# Reading an antibody interface on a DUF433 protein

The surface covered by this antibody Fv combines helices and loops of a bacterial DUF433 domain-containing protein, with aromatic and other nonpolar side chains lying among charged ones.

Target sequence: MKYVHPRYPRITIDPDVCTGKPCIRGIRFPVTSLLAYLSSGMTYEALLTEFPFLEREDILEALSFSSEMLHENFFRFKKQLNNEVFA

Starting design: VH: QVQLVQSGAEVKKPGSSVKVSCKASGGNFRLSAISWVRQAPGQGLEWMGGIEPILLDPNYAQKFQGRVTITADESTSTAYMELSSLRSEDTAVYYCARLQFSLVPGPRKVIWGQGTMVTVSS VL: DIQMTQSPSTLSASVGDRVTITCRASQSVYSSLAWYQQKPGKAPKLLIYKASSLQSGVPSRFSGSGSGTEFTLTISSLQPDDFATYYCQQDLFLTSTFGGGTKVEIK

In silico complex, binder last:
Amino acid sequence: MKYVHPRYPRITIDPDVCTGKPCIRGIRFPVTSLLAYLSSGMTYEALLTEFPFLEREDILEALSFSSEMLHENFFRFKKQLNNEVFA
Amino acid sequence: QVQLVQSGAEVKKPGSSVKVSCKASGGNFRLSAISWVRQAPGQGLEWMGGIEPILLDPNYAQKFQGRVTITADESTSTAYMELSSLRSEDTAVYYCARLQFSLVPGPRKVIWGQGTMVTVSS
Amino acid sequence: DIQMTQSPSTLSASVGDRVTITCRASQSVYSSLAWYQQKPGKAPKLLIYKASSLQSGVPSRFSGSGSGTEFTLTISSLQPDDFATYYCQQDLFLTSTFGGGTKVEIK
Repeated sequence: MKYVHPRYPRITIDPDVCTGKPCIRGIRFPVTSLLAYLSSGMTYEALLTEFPFLEREDILEALSFSSEMLHENFFRFKKQLNNEVFA
Repeated sequence: QVQLVQSGAEVKKPGSSVKVSCKASGGNFRLSAISWVRQAPGQGLEWMGGIEPILLDPNYAQKFQGRVTITADESTSTAYMELSSLRSEDTAVYYCARLQFSLVPGPRKVIWGQGTMVTVSS
Repeated sequence: DIQMTQSPSTLSASVGDRVTITCRASQSVYSSLAWYQQKPGKAPKLLIYKASSLQSGVPSRFSGSGSGTEFTLTISSLQPDDFATYYCQQDLFLTSTFGGGTKVEIK
């Protein structure tokens, strides 16, 4: 694995896995896919049934990771509106 | 009833491309994963790649990376697989398969298309 | 890509025999392992999903076991309808690999 955030040990970012998208424990299961299925109304129990490699803690940690990433990106977006270039 | 219907058989020349369609009926197209699997005559099953319609994110087997393009169109509930730079070794039956997700726990739902014969010959 | 090694490649058996087919994964696939049956000219038919769960309509003589890297399909008493080719498939998510297949032939 190429990168694991210290607070989110279940979330991996590896250029060779799903083109570097954040994924669950090095598995080709992106956090974005998990969020998309949750937003469509899949229950935690349905996800755990459909994906036997998945653990409830993976779902919770992915949500926490996503919350932090959205928070960080909000501040970067706010800087961009103030004419700061962000790449 | 959930069904997958694929486009008809094709005969192609080496160096050309083929695009096979897979139309889904029934169920929620966004709550599924579509895979493409081929089988050359007398040979085993070979996974080529797949797509999640909800994110339109394809994933490809390393062997086909660079030659295969998998797409989906939610408005028609149809997935597509395009294979370029065809060779005689690409002669095979091409299947699509759909894993249908449910909102609540339940048995696995996998549906296979009928298969599309693609023949590559001079 | 995860490699799936399936053995044997060909198996000769008689009606009533117990048949065992194995699959080994190059890395853990947890319980994300399916078994398929295929007859000539037909699409594959799902028998077992999640390593050991029997698909609806599949006879109880079929069973699956294993987790991680080693998996087994067992037919407890082979029937005439069971002469076919069998494939394992790892199906973790959006990525998949099939084993090389096992052709079960009449002895």

All structures and binding outcomes here are computed, and none has been measured. Binder residues are marked HC (heavy chain) or LC (light chain), while unmarked residues belong to the target. Numbering is sequential along each chain. Each design is made from the running best, initially the starting design.

## The aromatic patch and its borders

Problem: Can I order HC F101→V with LC Y30→T without expecting to lose binding?

Solution: No, predicted binding drops sharply. HC F101 in CDR-H3 rests against Y37, M42, E50 and F51, while LC Y30 in CDR-L1 covers I27 and F53. The variant has no reliable pose, but these short replacements probably cannot fill the space of two rings.

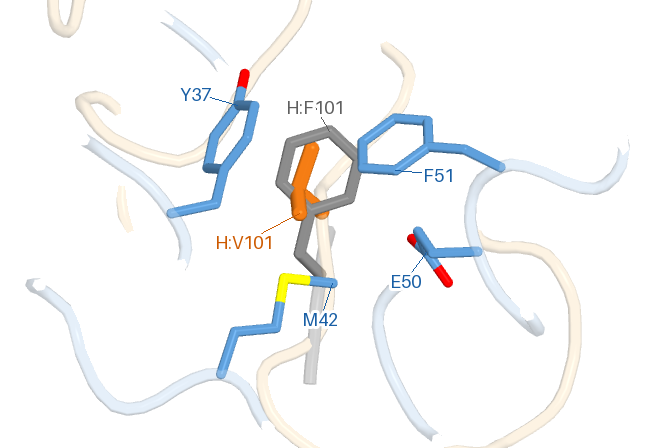
HC F101→V, with the old side chain gray, the new one orange, and target Y37, M42, E50 and F51 blue. These views use one predicted model apiece and draw its polar contacts as dashes; the description keeps to bonds found in a majority of the models.

Problem: Relative to the running best, would HC L103→I with LC F93→P be expected to raise or lower binding?

Solution: Neither, so the starting design stays. HC I103 keeps leucine's contacts with G41 and M42 and its backbone hydrogen bonds to T43. In CDR-L3, LC P93 retains F29, F51 and F53 but gives up P30, S33 and Y37, suggesting that the full ring is dispensable.

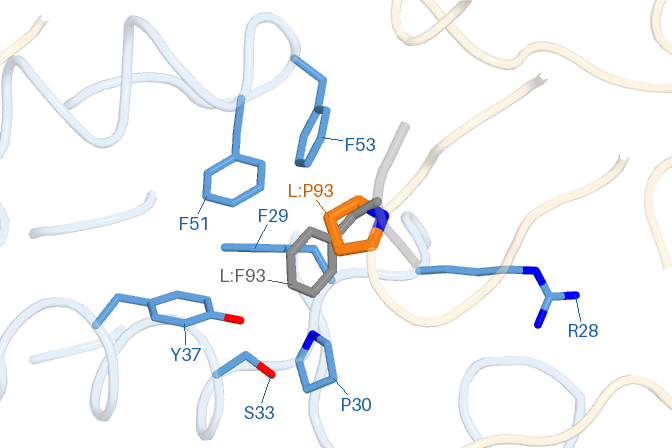
LC F93→P among target F29, P30, S33, Y37, F51 and F53.

Problem: Is it correct that HC D57→P with HC L99→F is predicted to outperform the running best?

Solution: No, it is predicted to fall far behind. Proline removes the salt bridge from HC D57 in CDR-H2 to K21. HC L99 in CDR-H3 only grazes E50, and phenylalanine finds no steady contact. Hydrogen bonds to S33 and the E50 backbone vanish elsewhere, so lost polar pairing may be responsible.

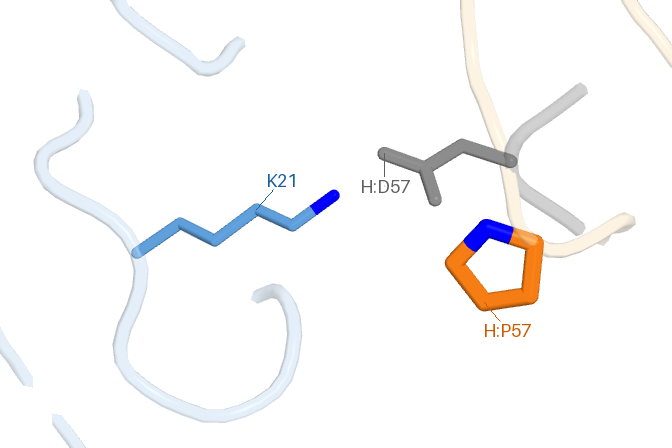
HC D57→P beside target K21.

## The loop around G41 and the helix beyond

Problem: Can I introduce HC L103→R and LC T95→L without a predicted loss of binding?

Solution: Yes, binding is expected to improve, and this becomes the running best. HC R103 keeps G41 and T43, trading contact with M42 for a hydrogen bond to the S40 backbone, which suits arginine's long reach. LC L95 lies against R28 as threonine does, and LC F93 loses F53. Either mutation could supply the gain.

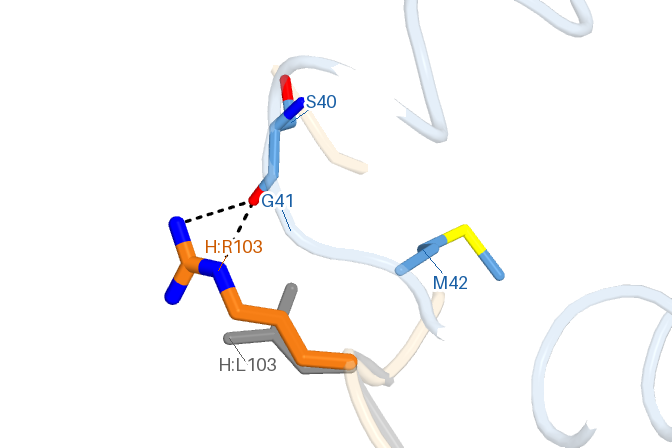
HC L103→R beside target S40, G41 and M42.

Problem: Would HC P58→T with HC R103→L be expected to raise or lower binding?

Solution: Lower it, the prediction says. Restoring leucine recovers M42 but forfeits the S40 hydrogen bond, while HC position 58 has no steady contact in either form. This hints that arginine helps, although other contacts also rearrange.

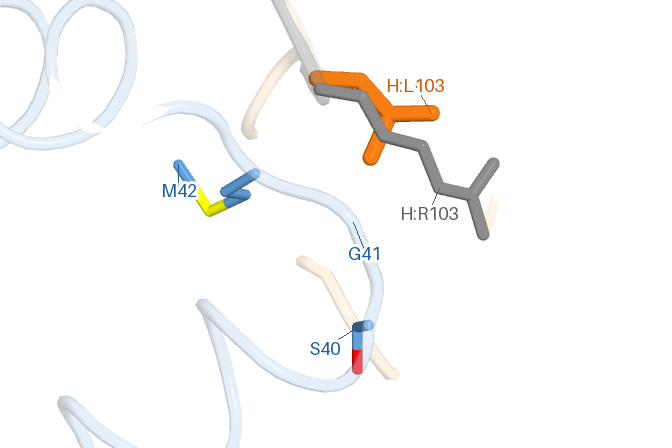
HC R103→L beside target S40, G41 and M42.

Problem: Does HC L99→R with LC L95→T outperform the running best in predicted binding?

Solution: No, it is on par and is not kept. HC R99 gains a salt bridge and a hydrogen bond to E50, and LC T95 still meets R28. However, HC R108 loses its hydrogen bond to the E50 backbone and LC L92 loses I27, so gains and losses may cancel.

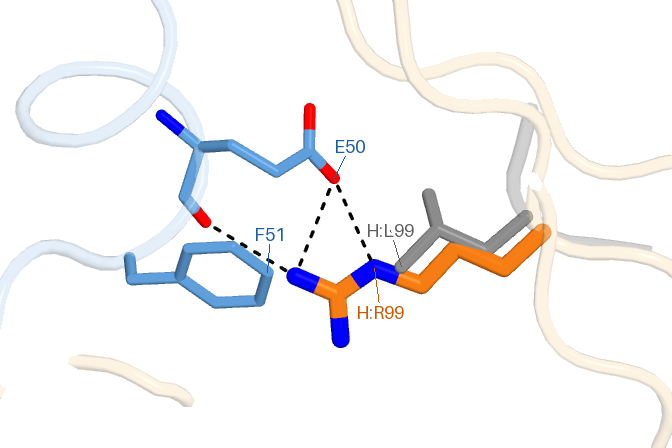
HC L99→R near target E50 and F51.

## The helical face around Y37

Problem: Can I order HC E52→R with HC L55→F and expect binding to hold?

Solution: No, modelled binding falls steeply. In CDR-H2, HC E52 hydrogen-bonds to S33 and Y37, and HC L55 fits against T32, S33 and A36. No dependable pose emerges for the variant. Reversing a charge while adding bulk plausibly spoils this close fit.

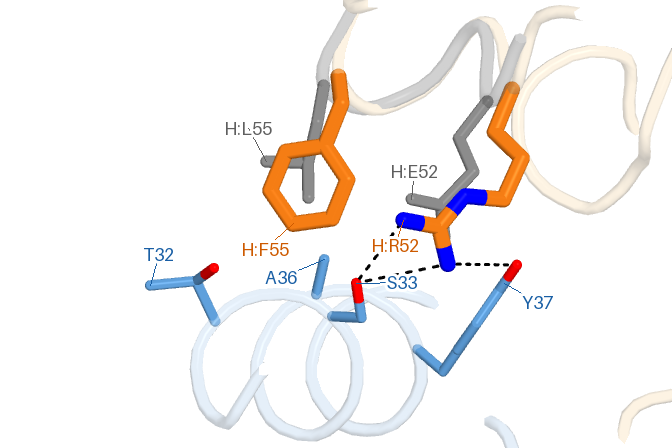
HC E52→R and HC L55→F against target T32, S33, A36 and Y37.

Problem: Should HC S32→E with HC G106→Q raise or lower predicted binding?

Solution: Lower it greatly. HC S32 in CDR-H1 just brushes Y37, as HC G106 in CDR-H3 does T49. The variant cannot be placed with confidence, so its contacts offer no explanation. Larger side chains may crowd the interface, or the loop may need glycine's flexibility.

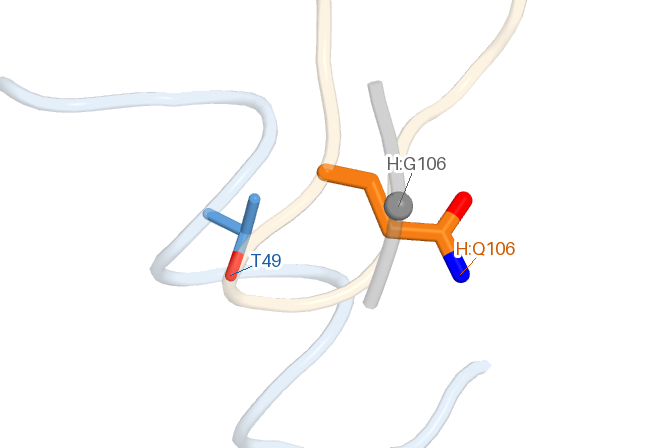
HC G106→Q near target T49, with the variant laid onto the running best's pose.

Problem: Is it fair to say that HC R103→K with LC F93→Y is predicted to beat the running best?

Solution: No, they come out about level, and the running best stays. LC Y93 keeps F29 and F51 and adds packing and a hydrogen bond with Y37. HC K103 loses the S40 bond but remains positive. The changes may offset each other, or charge may matter more than that bond.

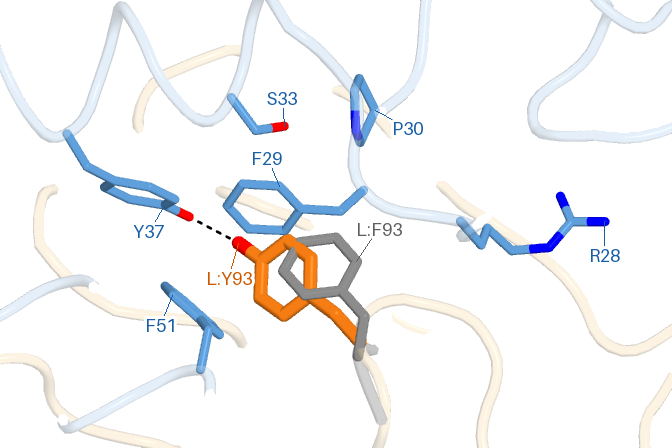
LC F93→Y among target F29, Y37 and F51.

Problem: Can I make HC L99→M and HC F101→I without expecting weaker binding?

Solution: No, a large drop is predicted. HC M99 now rests on E50, but HC I101 reaches only Y37 and M42, losing E50 and F51. Other packing on Y37, M42 and T49 also disappears. A branched aliphatic side chain seems a poor substitute for the broad ring.

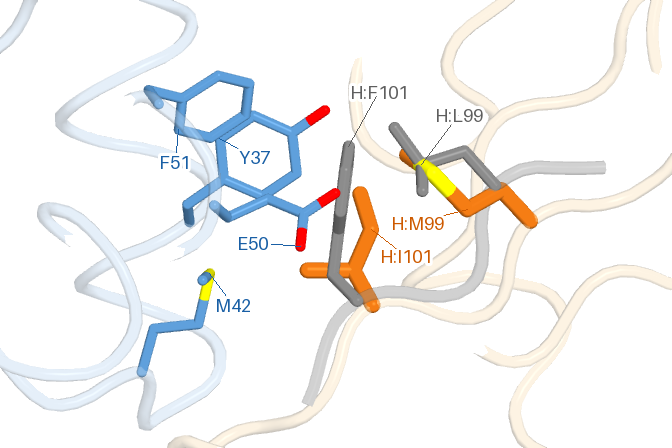
HC F101→I and HC L99→M beside target Y37, M42, E50 and F51.

## The acidic helix and its flanking loops

Problem: Would HC L99→E with HC P105→K be expected to strengthen or weaken binding?

Solution: Weaken it severely, by prediction. In CDR-H3, HC K105 keeps proline's contacts with E45 and T49 and adds a salt bridge to E45, but loses A46. HC E99 puts negative charge beside E50, whose salt bridge with HC R108 breaks. Repulsion and lost loop rigidity may both contribute.

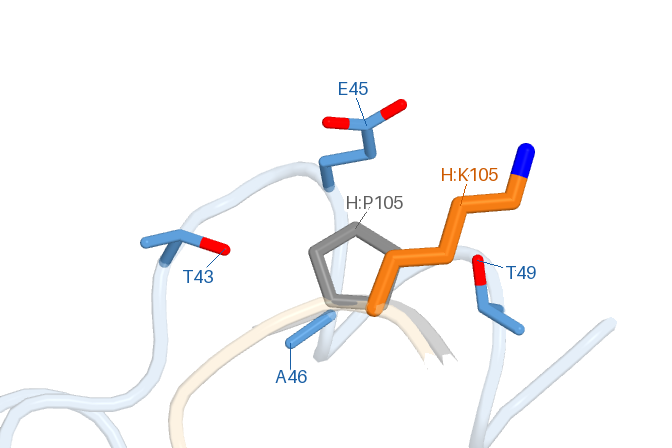
HC P105→K beside target T43, E45, A46 and T49.

Problem: Is HC R103→E with LC L92→Y predicted to outperform the running best?

Solution: No, it underperforms. HC E103 keeps the backbone bonds to T43, but its carboxylate cannot donate a hydrogen bond to S40. LC Y92 in CDR-L3 adds R28 to leucine's contacts with I27 and F53. The result fits a preference for positive charge at HC position 103, without isolating it.

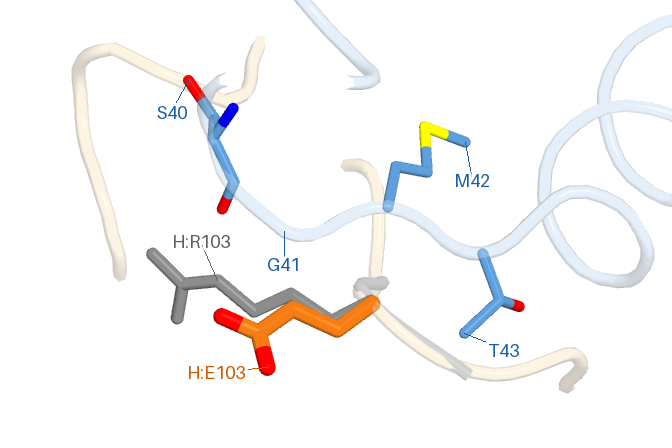
HC R103→E beside target S40, G41, M42 and T43.

Problem: Can I order HC L31→A with LC F93→L without a predicted cost to binding?

Solution: No, the predicted cost is large. HC L31 in CDR-H1 leans on M42, whereas alanine merely grazes S40. LC L93 keeps F29 but loses F51, which the tolerated proline and tyrosine both reach. Thinner nonpolar packing is a likely cause, and HC R103 also loses its S40 bond.

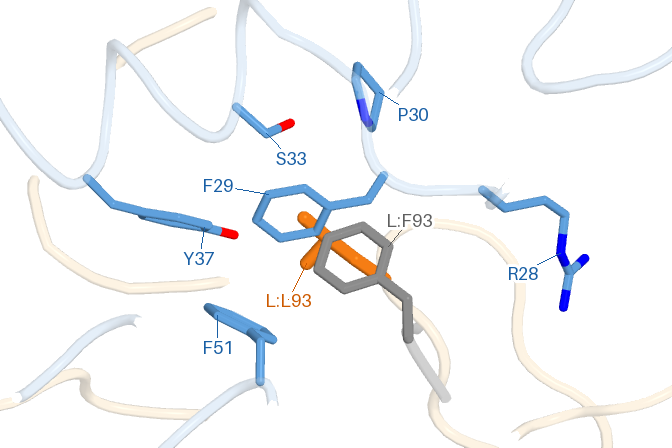
LC F93→L among target F29, Y37 and F51.

Problem: Relative to the running best, would HC F101→H with LC Y30→M raise or lower modelled binding?

Solution: Lower it by a wide margin. HC H101 retains Y37 and F51 and hydrogen-bonds to E50, but loses M42. LC M30 keeps F53 and exchanges I27 for P52. The pose shifts, suggesting that one or both original rings help seat the antibody.

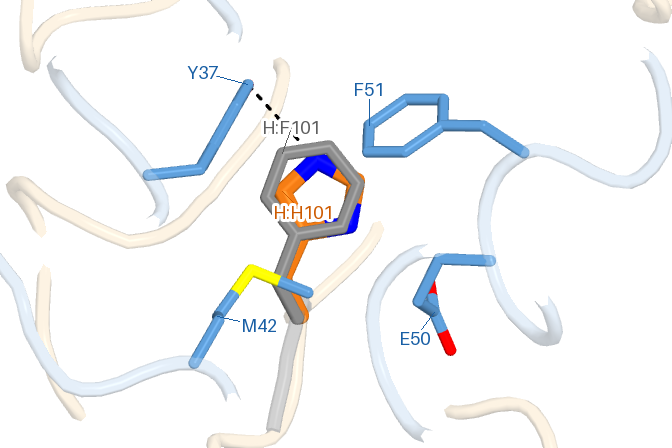
HC F101→H beside target Y37, M42, E50 and F51.

## The margins of the contact surface

Problem: Is it correct that HC V104→K with HC K109→R improves predicted binding?

Solution: No, it is about equal, and neither CDR-H3 mutation is kept. HC position 104 only skims T43 and A46 with either side chain, and HC position 109 makes no lasting contact. The added charge apparently finds no partner.

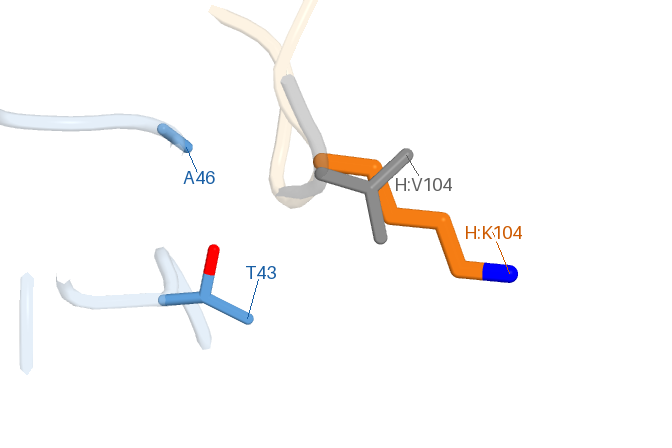
HC V104→K near target T43 and A46.

Problem: Can I combine HC A33→I with HC L99→R and expect to keep binding?

Solution: Yes, predicted binding improves, making this the running best. HC R99 again forms a salt bridge with E50 and takes over the hydrogen bond to its backbone from HC R108. HC I33 in CDR-H1 newly brushes Y37. The earlier, neutral HC R99 design has neither HC I33 nor LC L95, so the benefit may depend on the combination.

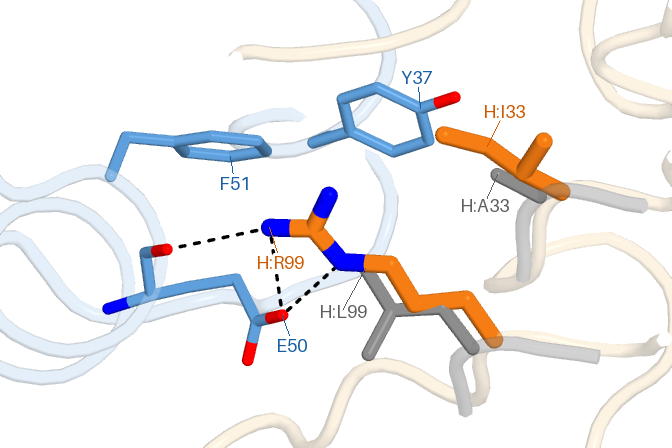
HC L99→R and HC A33→I near target Y37, E50 and F51.

Problem: Would HC P58→T with LC L94→I be expected to raise or lower binding?

Solution: Raise it, by prediction, and both mutations are kept. Neither position, in CDR-H2 or CDR-L3, touches the target steadily before or after, so contacts do not explain the gain. An effect on loop shape is possible. HC P58→T also appears in a weaker design and cannot be credited alone.

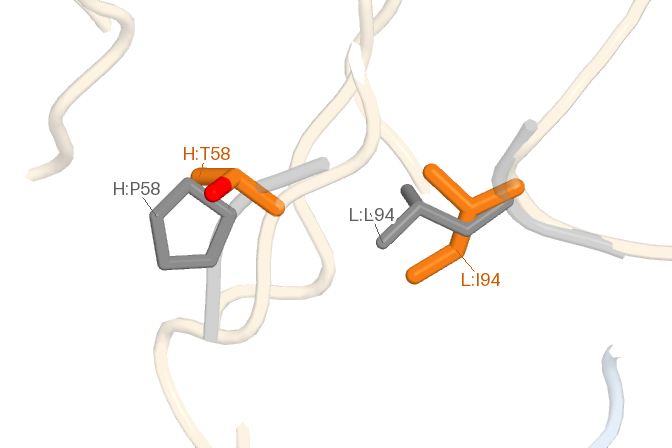
HC P58→T and LC L94→I, with no target residue close enough to be drawn.

## The whole interface

The overall best design carries HC A33→I, HC P58→T, HC L99→R, HC L103→R, LC L94→I and LC T95→L. It is predicted to bind far better than the starting design, with a confidently modelled interface.

Final design: VH: QVQLVQSGAEVKKPGSSVKVSCKASGGNFRLSIISWVRQAPGQGLEWMGGIEPILLDTNYAQKFQGRVTITADESTSTAYMELSSLRSEDTAVYYCARRQFSRVPGPRKVIWGQGTMVTVSS VL: DIQMTQSPSTLSASVGDRVTITCRASQSVYSSLAWYQQKPGKAPKLLIYKASSLQSGVPSRFSGSGSGTEFTLTISSLQPDDFATYYCQQDLFILSTFGGGTKVEIK

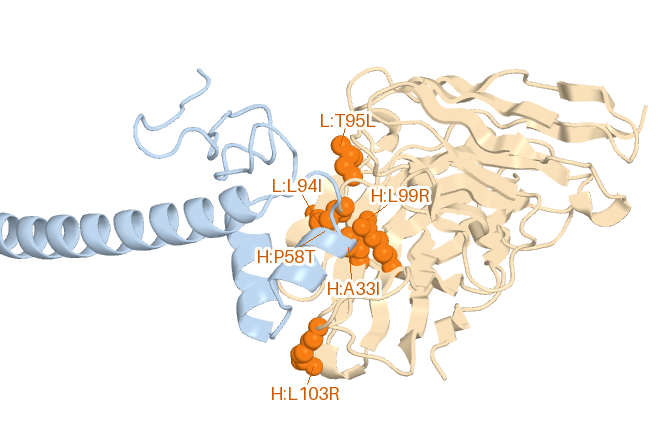
The final complex, with the target pale blue, the binder pale orange and side chains that differ from the start as orange spheres.

Because mutations come in pairs, preferences at single positions are inferences. The predictions favor a nonpolar core: phenylalanine at HC 101 spanning Y37, M42 and F51, leucine at HC 31 against M42, and tyrosine at LC 30 over I27 and F53. LC 93 is more permissive, accepting phenylalanine, tyrosine or proline, all of which reach F51.

Around this core, they favor matched polar partners: HC E52 for S33 and Y37, HC D57 for K21, and HC R99 and HC R108 for E50. HC 103 does best with a long, positive side chain while its backbone holds T43. HC I54, HC L55 and HC P105 supply nonpolar packing along the helices.

The predictions argue against shrinking HC F101 or HC L31, placing acids at HC 99 or HC 103, disrupting the polar pairs of CDR-H2, or enlarging HC S32 and HC G106 together. A new salt bridge or hydrogen bond should not be expected to rescue a design that gives up these established contacts.